The target is a GIY-YIG domain-containing protein from Actinomycetes, possibly just one domain of it.

Target sequence: MDEARYDVLAAALPVPLLEHRAVCVPLTECTGDDTKVVYVAVTTGGYACYVGQARRGADARGAASRRIGAHRYEPSKAAEWAGYWVLPLPGATRKEVVDDCERTVAAILGVPLRNRRWRSAQRRLYHT

Starting minibinder: SLKEKLEKLKEKYADNPEDAFEDFLEIIAKEGYYDENIEDFVDENIDTLDGLDEAVDKVLKNQ

The two are predicted to dock like this:
């Protein structure tokens, strides 16, 4: 993941992103108060290793950083993940459109969708 | 206890269960029960109190 790759992702989505910065955020830091996002976790080398969404940001941490915080309770993620990138979606974006955005990002990056990673095929990927 | 935390969560969000989603994930993640299959179930069902209640039951059955 880098700025050019981020711009490819942003251009591929069916909705315009809110005000955003194409930067990798350290795993422990917040990126704002966005309520709906697609996020991309990366390893130390900047390789995308997890794509997810969050639709219910409701406090000062924002949706992405709050969800990343939950992931960090898993020791393997806390050890492997170095940072994350955020694609902030309009607050009115419907669930099925957020799902489509997540799928599009995962497909472009070649990362399995988070909700299918438990399946046996998923164990042969980054997070098994 | 995880059961006590989850029962209090249901009470806190009885009128607006969909707002419980991130709190639910944080509670179960801290206790070591975060699971993308549970997340997917809750994401699809938390619009109702019955859906939140079922999500709590799924987690507690896996203790």
């Amino acid at each position: 993941m880098d700025e050019a790759r981020y711009d490819v992702l942003a251009a591929a989505l069916p909705v315009p992103l809110l005000e955003h910065r194409a930067v990798c955020v350290p795993l422990t830091e917040c990126t704002g108060d966005d309520t709906k996002v697609v996020y991309v976790a990366v390893t130390t080398g900047g390789y995308a290793c997890y794509v997810g969404q969050a639709r219910r940001g409701a406090d000062a941490r924002g949706a992405a950083s709050r969800r990343i915080g939950a992931h960090r309770y898993e020791p393997s993620k806390a050890a492997e993940w170095a940072g994350y990138w955020v694609l902030p979606l309009p607050g009115a974006t419907r669930k099925e459109v957020v799902d489509d955005c997540e799928r599009t990002v995962a497909a472009i990056l070649g990362v399995p969708l988070r909700n299918r990673r438990w399946r046996s095929a998923q164990r042969r990927l980054y997070h098994t | 206890s995880l059961k006590e935390k989850l029962e209090k969560l249901k009470e806190k969000y009885a009128d607006n269960p969909e707002d419980a989603f991130e709190d639910f994930l944080e509670i179960i993640a801290k206790e070591g029960y975060y699971d993308e299959n549970i997340e997917d179930f809750v994401d699809e069902n938390i619009d109702t109190l019955d859906g939140l209640d079922e999500a709590v039951d799924k987690v507690l059955k896996n203790q």

All structures and binding effects here are computed rather than measured, and may be mistaken.

## Step 1: Glu39 and Ile46

Binder Glu39 forms a salt bridge with target Arg67, while Ile46 grazes target Arg56. What happens with Glu39 to Ile and Ile46 to Thr?

Result: A predicted loss, with no reliable placement of the binder. Isoleucine cannot pair with arginine's charge, a plausible cause, though either substitution could contribute. The starting design remains the incumbent, the best so far.

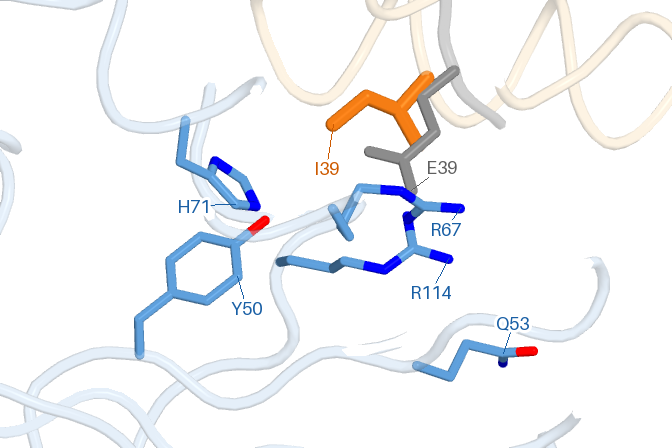
Glu39 to Ile, overlaid on the earlier pose near target Arg67 and His71, with the old side chain gray, the new one orange and target residues blue. These views use one predicted model apiece and draw its polar contacts as dashes; some don't hold up in repeat predictions, and the text doesn't count them.

## Step 2: Glu22 and Asp43

Binder Glu22 lies against target Arg66 and pairs with Arg67; Asp43 pairs with target Arg55 and Arg56. Can Glu22 to Trp and Asp43 to Trp serve among these arginines?

Result: The variant is predicted to bind far more weakly, and its position is uncertain. Tryptophan can stack on arginine, but here that probably cannot repay the lost charges and added bulk.

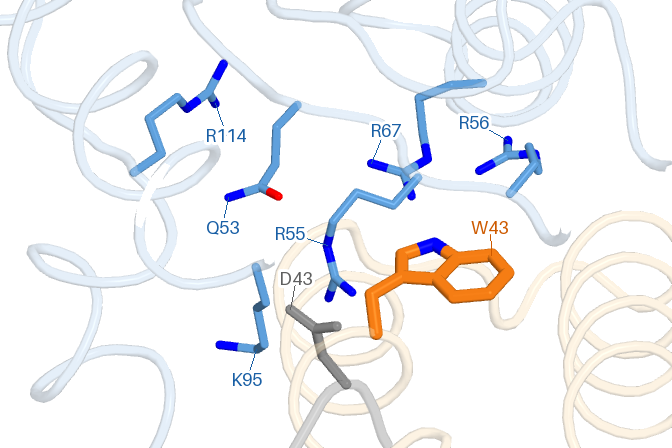
Asp43 to Trp, with target Arg55, Arg56 and Arg67.

## Step 3: Leu25, Ala29 and Asp47

Binder Leu25 rests on target Arg67, Ala29 nestles against target Ala70 and Tyr73, and Asp47 has no lasting partner. How do Leu25 to Ile, Ala29 to Arg and Asp47 to Glu fare?

Result: They underperform badly in silico, leaving no trustworthy pose. A long, positive side chain at 29 may be hard to fit against this basic target helix, but its effect is not isolated.

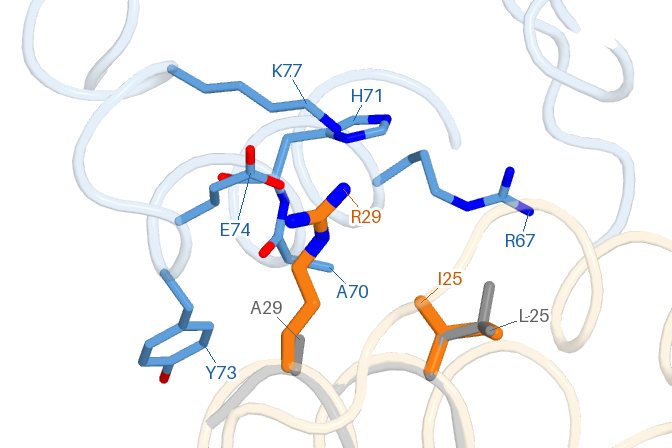
Ala29 to Arg and Leu25 to Ile, overlaid on the earlier pose by target Arg67, Ala70 and Tyr73.

## Step 4: Glu26

Binder Glu26 makes salt bridges with target Arg61 and Arg66. What does Glu26 to Arg do?

Result: This substitution alone brings a large predicted loss, and the binder cannot be placed with confidence. Reversing the charge likely turns attraction to both arginines into repulsion.

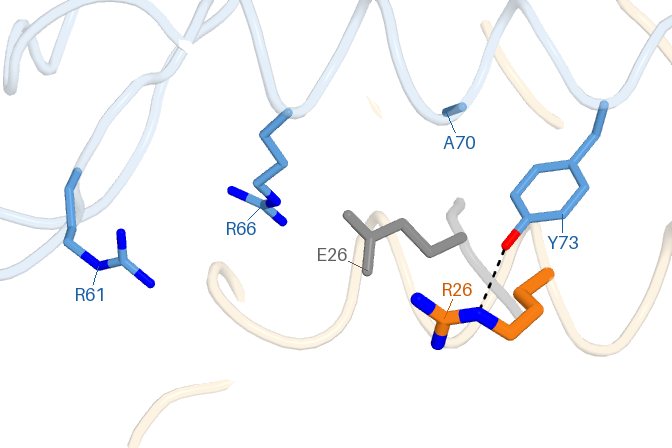
Glu26 to Arg, with target Arg61 and Arg66.

## Step 5: Glu22, Tyr34 and Ile46

Binder Glu22 pairs with target Arg67, Tyr34 leans on target His71, and Ile46 brushes target Arg56. What follows from Glu22 to Lys, Tyr34 to Arg and Ile46 to Leu?

Result: Predicted binding is much weaker, with no clear docking arrangement. Adding positive charge opposite an arginine-rich surface is the likely problem, though the substitutions cannot be separated.

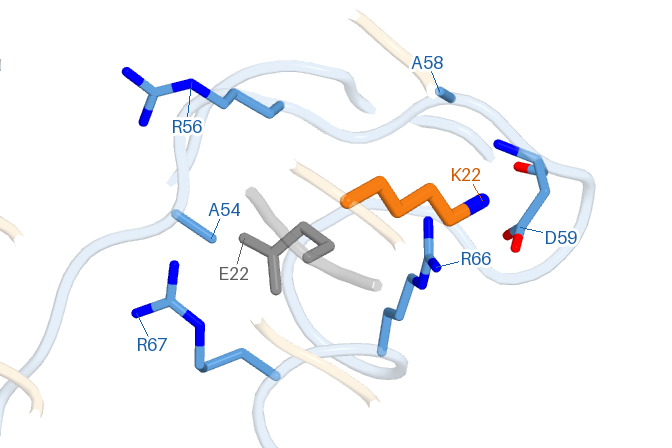
Glu22 to Lys, overlaid on the earlier pose near target Arg56, Arg66 and Arg67.

## Step 6: Ala29 and Lys30

Binder Ala29 and Lys30 both touch target Tyr73, and Ala29 also meets Ala70. How does this patch take Ala29 to Met and Lys30 to Phe?

Result: The pair underperforms in silico, and the pose becomes doubtful. Greasy side chains can suit a tyrosine, but there may be too little room for these.

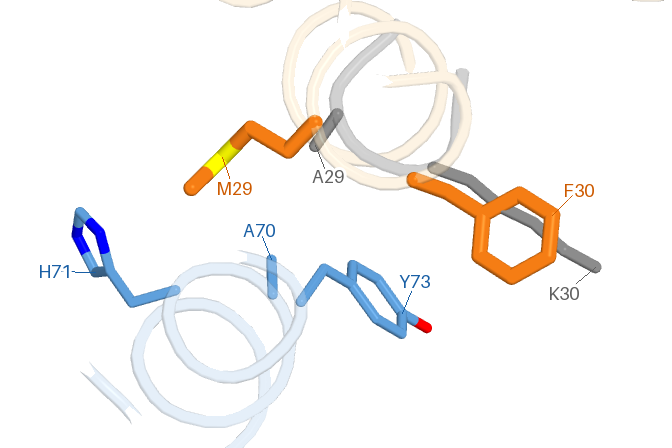
Ala29 to Met and Lys30 to Phe, with target Ala70, His71 and Tyr73.

## Step 7: Glu26, Ala29 and Glu44

Binder Glu26 pairs with target Arg61 and Arg66, Ala29 meets target Ala70 and Tyr73, and Glu44 just reaches target Lys95. What if all shrink, through Glu26 to Gly, Ala29 to Gly and Glu44 to Asp?

Result: A large predicted loss follows, without a dependable pose. The glycines are the natural suspects, since they remove contacting side chains and tend to loosen a helix.

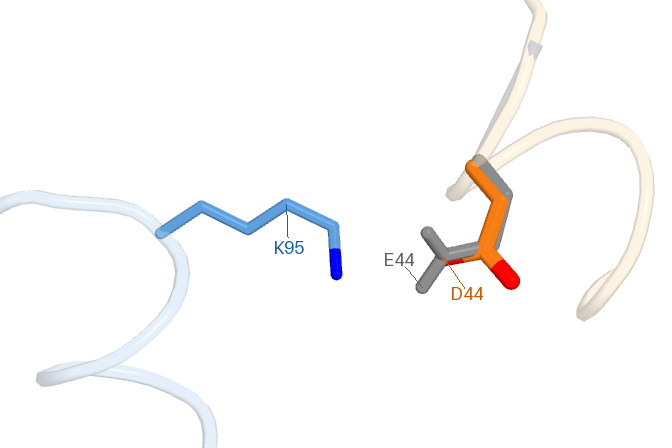
Glu44 to Asp, overlaid on the earlier pose beside target Lys95.

## Step 8: Glu22

Binder Glu22 contacts target Arg66 and forms a salt bridge with Arg67. What is the effect of Glu22 to Val on its own?

Result: The design is predicted to bind far more weakly, and its placement is unresolved. Valine lacks glutamate's charge and reach, and is less comfortable in a helix. This also suggests that replacing Glu22 could account for steps 2 and 5.

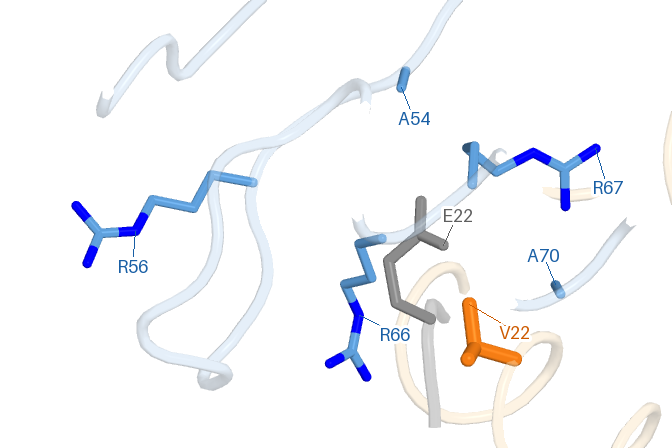
Glu22 to Val, with target Arg56, Arg66 and Arg67.

## Step 9: Ala29 and Tyr34

Binder Ala29 sits against target Ala70 and Tyr73, and Tyr34 against target His71. Where do Ala29 to Leu and Tyr34 to Thr lead?

Result: To a steep predicted loss and no credible pose. Leucine may crowd the target helix, while threonine gives up the ring that covered His71; either could be responsible.

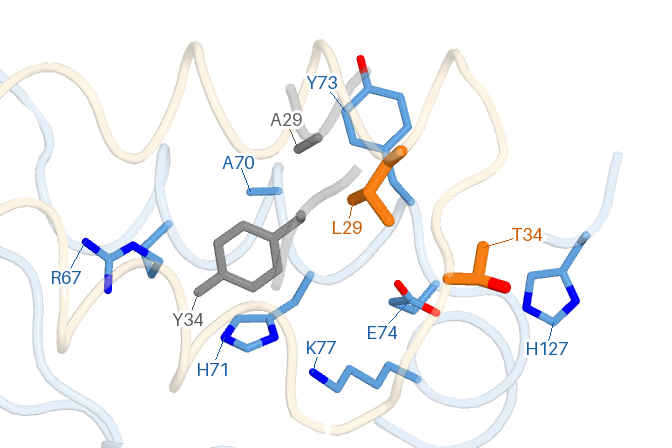
Ala29 to Leu and Tyr34 to Thr, with target Ala70, His71 and Tyr73.

## Step 10: Asn16

Binder Asn16 lies in a loop and makes no sustained contact with the target. Does Asn16 to Asp matter?

Result: It yields a predicted gain and is carried into a new incumbent. Asp16 has no steady partner in this model either, but binder Glu22 gains a hydrogen bond to the backbone of target Arg55. Extra negative charge may help at a distance against so basic a surface.

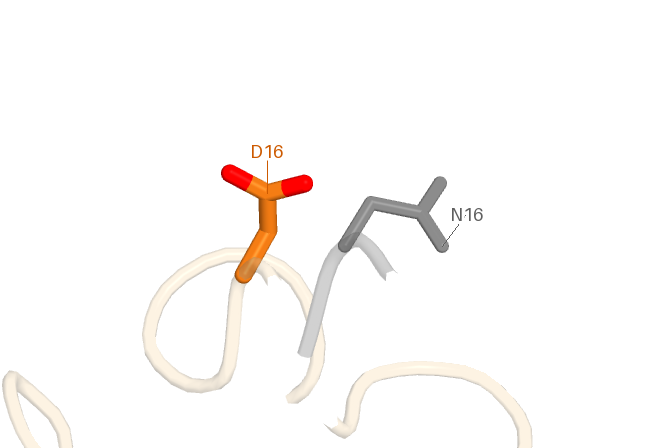
Asn16 to Asp, with no target residue close enough to be drawn.

## Step 11: Glu39

In the incumbent, binder Glu39 pairs with target Arg67. How does the interface respond to Glu39 to Gly?

Result: The variant is predicted to bind more weakly. Gly39 holds no steady contact and the binder shifts, losing Glu22's hydrogen bond to target Arg55 and Asp40's salt bridge with target Arg114. Taken with step 1, this suggests that the carboxylate at 39 helps position the binder.

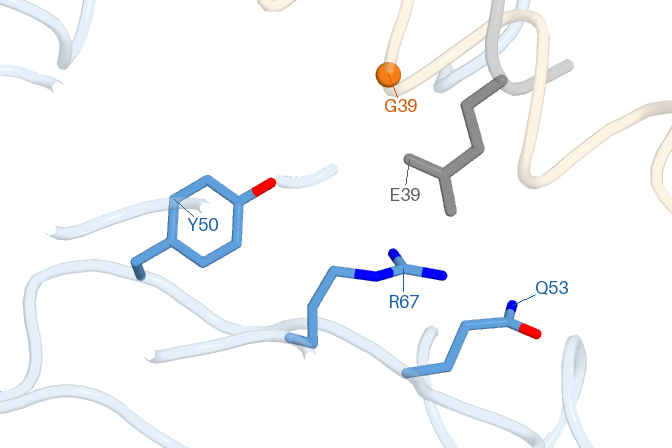
Glu39 to Gly, with target Tyr50, Gln53 and Arg67.

## Step 12: Glu22, Ala29 and Tyr34

Binder Glu22 touches target Arg55, Arg56, Arg66 and Arg67. Ala29 meets target Ala70 and Tyr73, while Tyr34 lies on Ala70 and hydrogen-bonds to His71. What comes of Glu22 to Asp, Ala29 to Val and Tyr34 to Arg?

Result: The trio falls far behind in silico, with no convincing pose. Aspartate keeps the charge but may not reach its partners; the branched valine or the added arginine could equally be at fault.

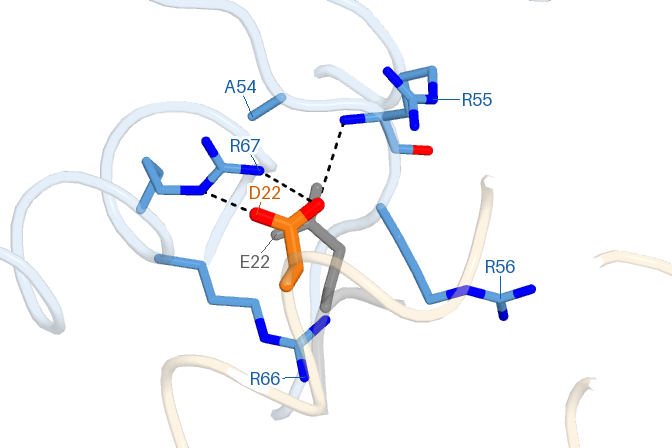
Glu22 to Asp, with target Arg55, Arg56, Arg66 and Arg67.

## Step 13: Tyr34 and Glu44

Binder Tyr34 packs against target Ala70 and His71, hydrogen-bonding to the latter, and Glu44 has no stable contact. What about Tyr34 to Phe and Glu44 to Asp?

Result: The variant outperforms the incumbent in silico, and both substitutions are kept. Phe34 stays on His71, and Asp44 makes a backbone hydrogen bond with target Lys95. Binder Glu39 gains a hydrogen bond to His71, although Glu22 leaves target Arg56. Removing the hydroxyl may free His71 for Glu39, but neither substitution can claim the credit alone.

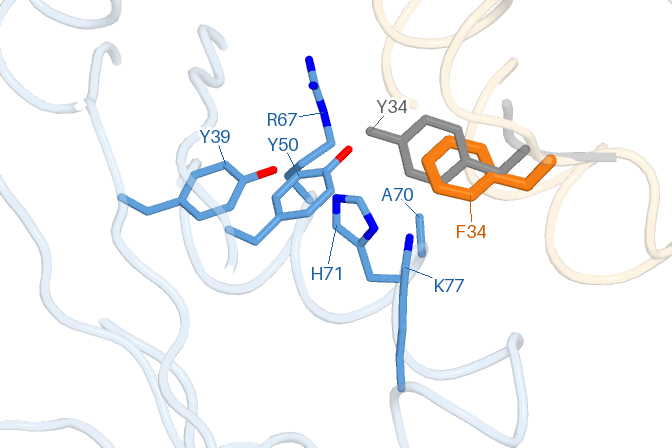
Tyr34 to Phe, with target Ala70 and His71.

## Step 14: Asp44

Binder Asp44, in the third helix, has a backbone hydrogen bond with target Lys95. How is Asp44 to Pro received?

Result: The predicted loss is large. The binder moves, and Pro44 makes a backbone hydrogen bond with target Arg55 instead. Binder Glu18 gains a salt bridge to Arg55, but Asp19 loses target Arg56, Glu26 its bridge to target Arg66, and Glu39 its hydrogen bond to target Tyr39. Proline, rigid and lacking an amide hydrogen, probably distorts the helix.

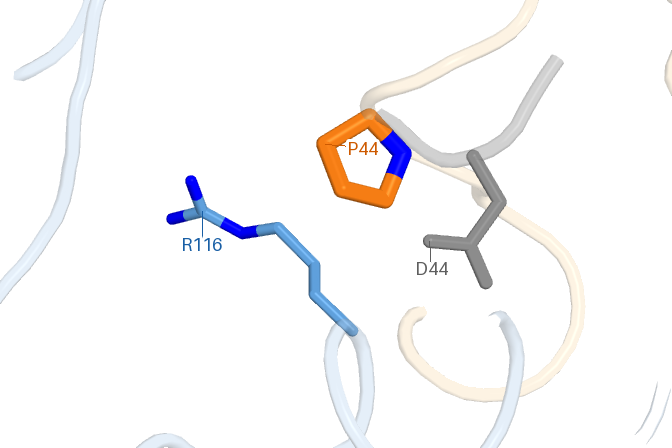
Asp44 to Pro near target Arg116, with the old binder overlaid on the new pose.

## Step 15: Asp23, Leu52 and Asn62

Binder Asp23 forms a salt bridge with target Arg66; Leu52 and Asn62, in the fourth helix, have no regular target contact. What do Asp23 to Glu, Leu52 to Phe and Asn62 to Lys bring?

Result: This design is predicted to bind more tightly and becomes the incumbent. Glu23 only skims Arg66, and Phe52 and Lys62 make no steady contact. Binder Glu18 gains a salt bridge with target Arg55 and Glu26 packs against Arg66, while Asp19 loses a backbone hydrogen bond to it. The new residues' contacts do not explain the gain.

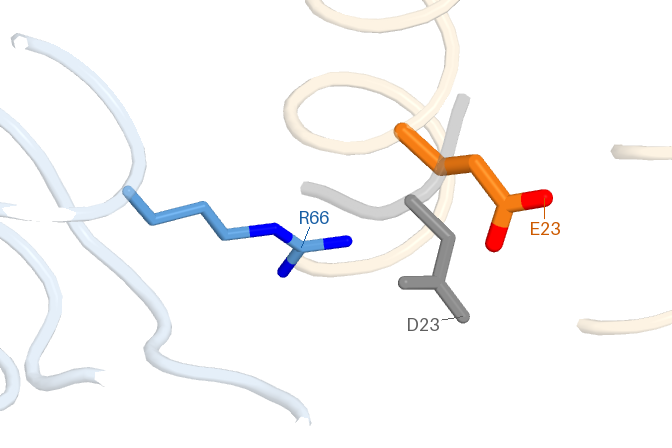
Asp23 to Glu, with target Arg66.

## Step 16: Leu25 and Lys30

Binder Leu25 rests on target Arg67, and Lys30 on target Tyr73. How do Leu25 to Gln and Lys30 to Asp compare?

Result: They bring a heavy predicted loss and an uncertain pose. Both give up hydrocarbon surface that lay against the target, which may matter more here than added negative charge.

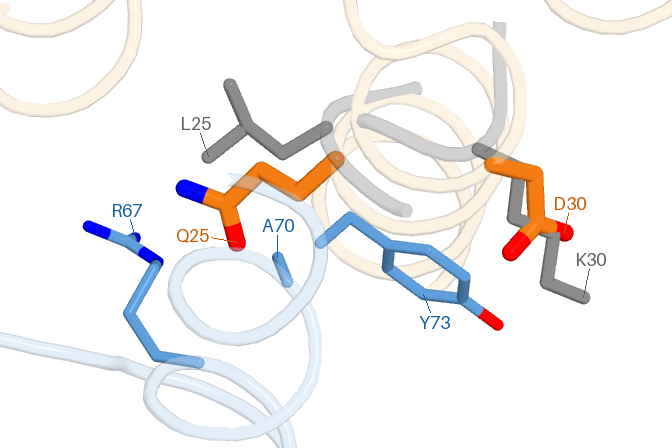
Leu25 to Gln and Lys30 to Asp, overlaid on the earlier pose by target Arg67 and Tyr73.

## Step 17: Glu36 and Ile46

Binder Glu36 lightly touches target Arg114, and Ile46 now packs against target Arg55. What changes with Glu36 to Tyr and Ile46 to Gln?

Result: The variant underperforms by a wide margin in silico. Tyr36 finds no steady partner, and Gln46 only brushes target Arg55 and Arg67. Binder Asp43 gains a backbone hydrogen bond with Arg55, but Glu18 and Glu22 lose their hold on it, and Asp44 nears the like-charged target Asp99. Disrupted packing around Arg55 is a plausible cause.

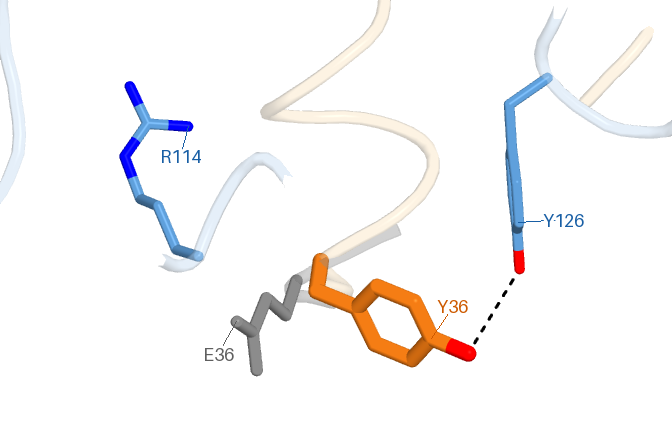
Glu36 to Tyr, with target Arg114 and Tyr126.

## Step 18: Lys30, Asp44 and Asp47

Binder Lys30 touches target Tyr73, while Asp44 and Asp47 both contact target Lys95. What is the net effect of Lys30 to Ile, Asp44 to Glu and Asp47 to Glu?

Result: Predicted binding is essentially unchanged, so the incumbent stays. Ile30 keeps the Tyr73 contact. Glu44 adds a salt bridge with Lys95 and Glu47 one with target Arg55, but Glu44 also approaches target Asp99, and that repulsion may offset them.

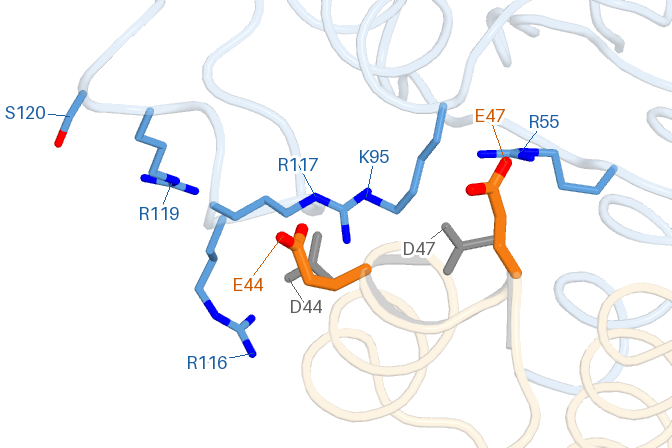
Asp44 to Glu and Asp47 to Glu, with target Arg55 and Lys95.

## What the predictions favor

The best design comes from step 15 and carries Asp16, Glu23, Phe34, Asp44, Phe52 and Lys62. Its interface is confidently modelled, and it is predicted to bind far more tightly than the start.

Final sequence: SLKEKLEKLKEKYADDPEDAFEEFLEIIAKEGYFDENIEDFVDDNIDTLDGFDEAVDKVLKKQ

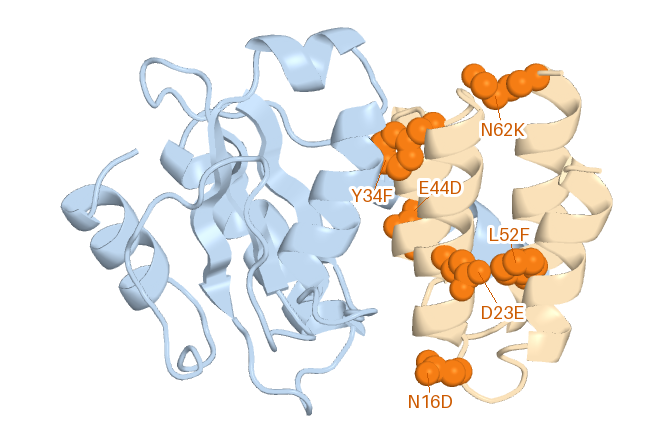
The final complex, with the target pale blue, the binder pale orange and side chains that differ from the start as orange spheres.

The predictions favor an acidic binder face matched to the target's arginines. Single substitutions give the clearest support to binder Glu22, paired with target Arg67; Glu26, paired with Arg61 and Arg66; and Glu39, which joins Arg67 to target Tyr39, Tyr50 and His71. Negative charge also helps at binder position 16, which pairs with target Arg56 in the final model. Binder Glu18, Asp19, Asp40 and Asp43 extend this network to target Arg55, Arg56, Arg66, Arg67 and Arg114.

Beside these charges, the models favor close nonpolar packing, though the evidence comes from combined substitutions: binder Leu25 on target Arg67, a small Ala29 against Ala70 and Tyr73, a hydrocarbon stretch at 30 on Tyr73, an aromatic ring at 34 on His71, and Ile46 on Arg55.

They disfavor removing or reversing the central negative charges, enlarging Ala29, and placing glycine or proline in the contacting helices. Even added salt bridges may bring no predicted gain when an acid comes close to target Asp99.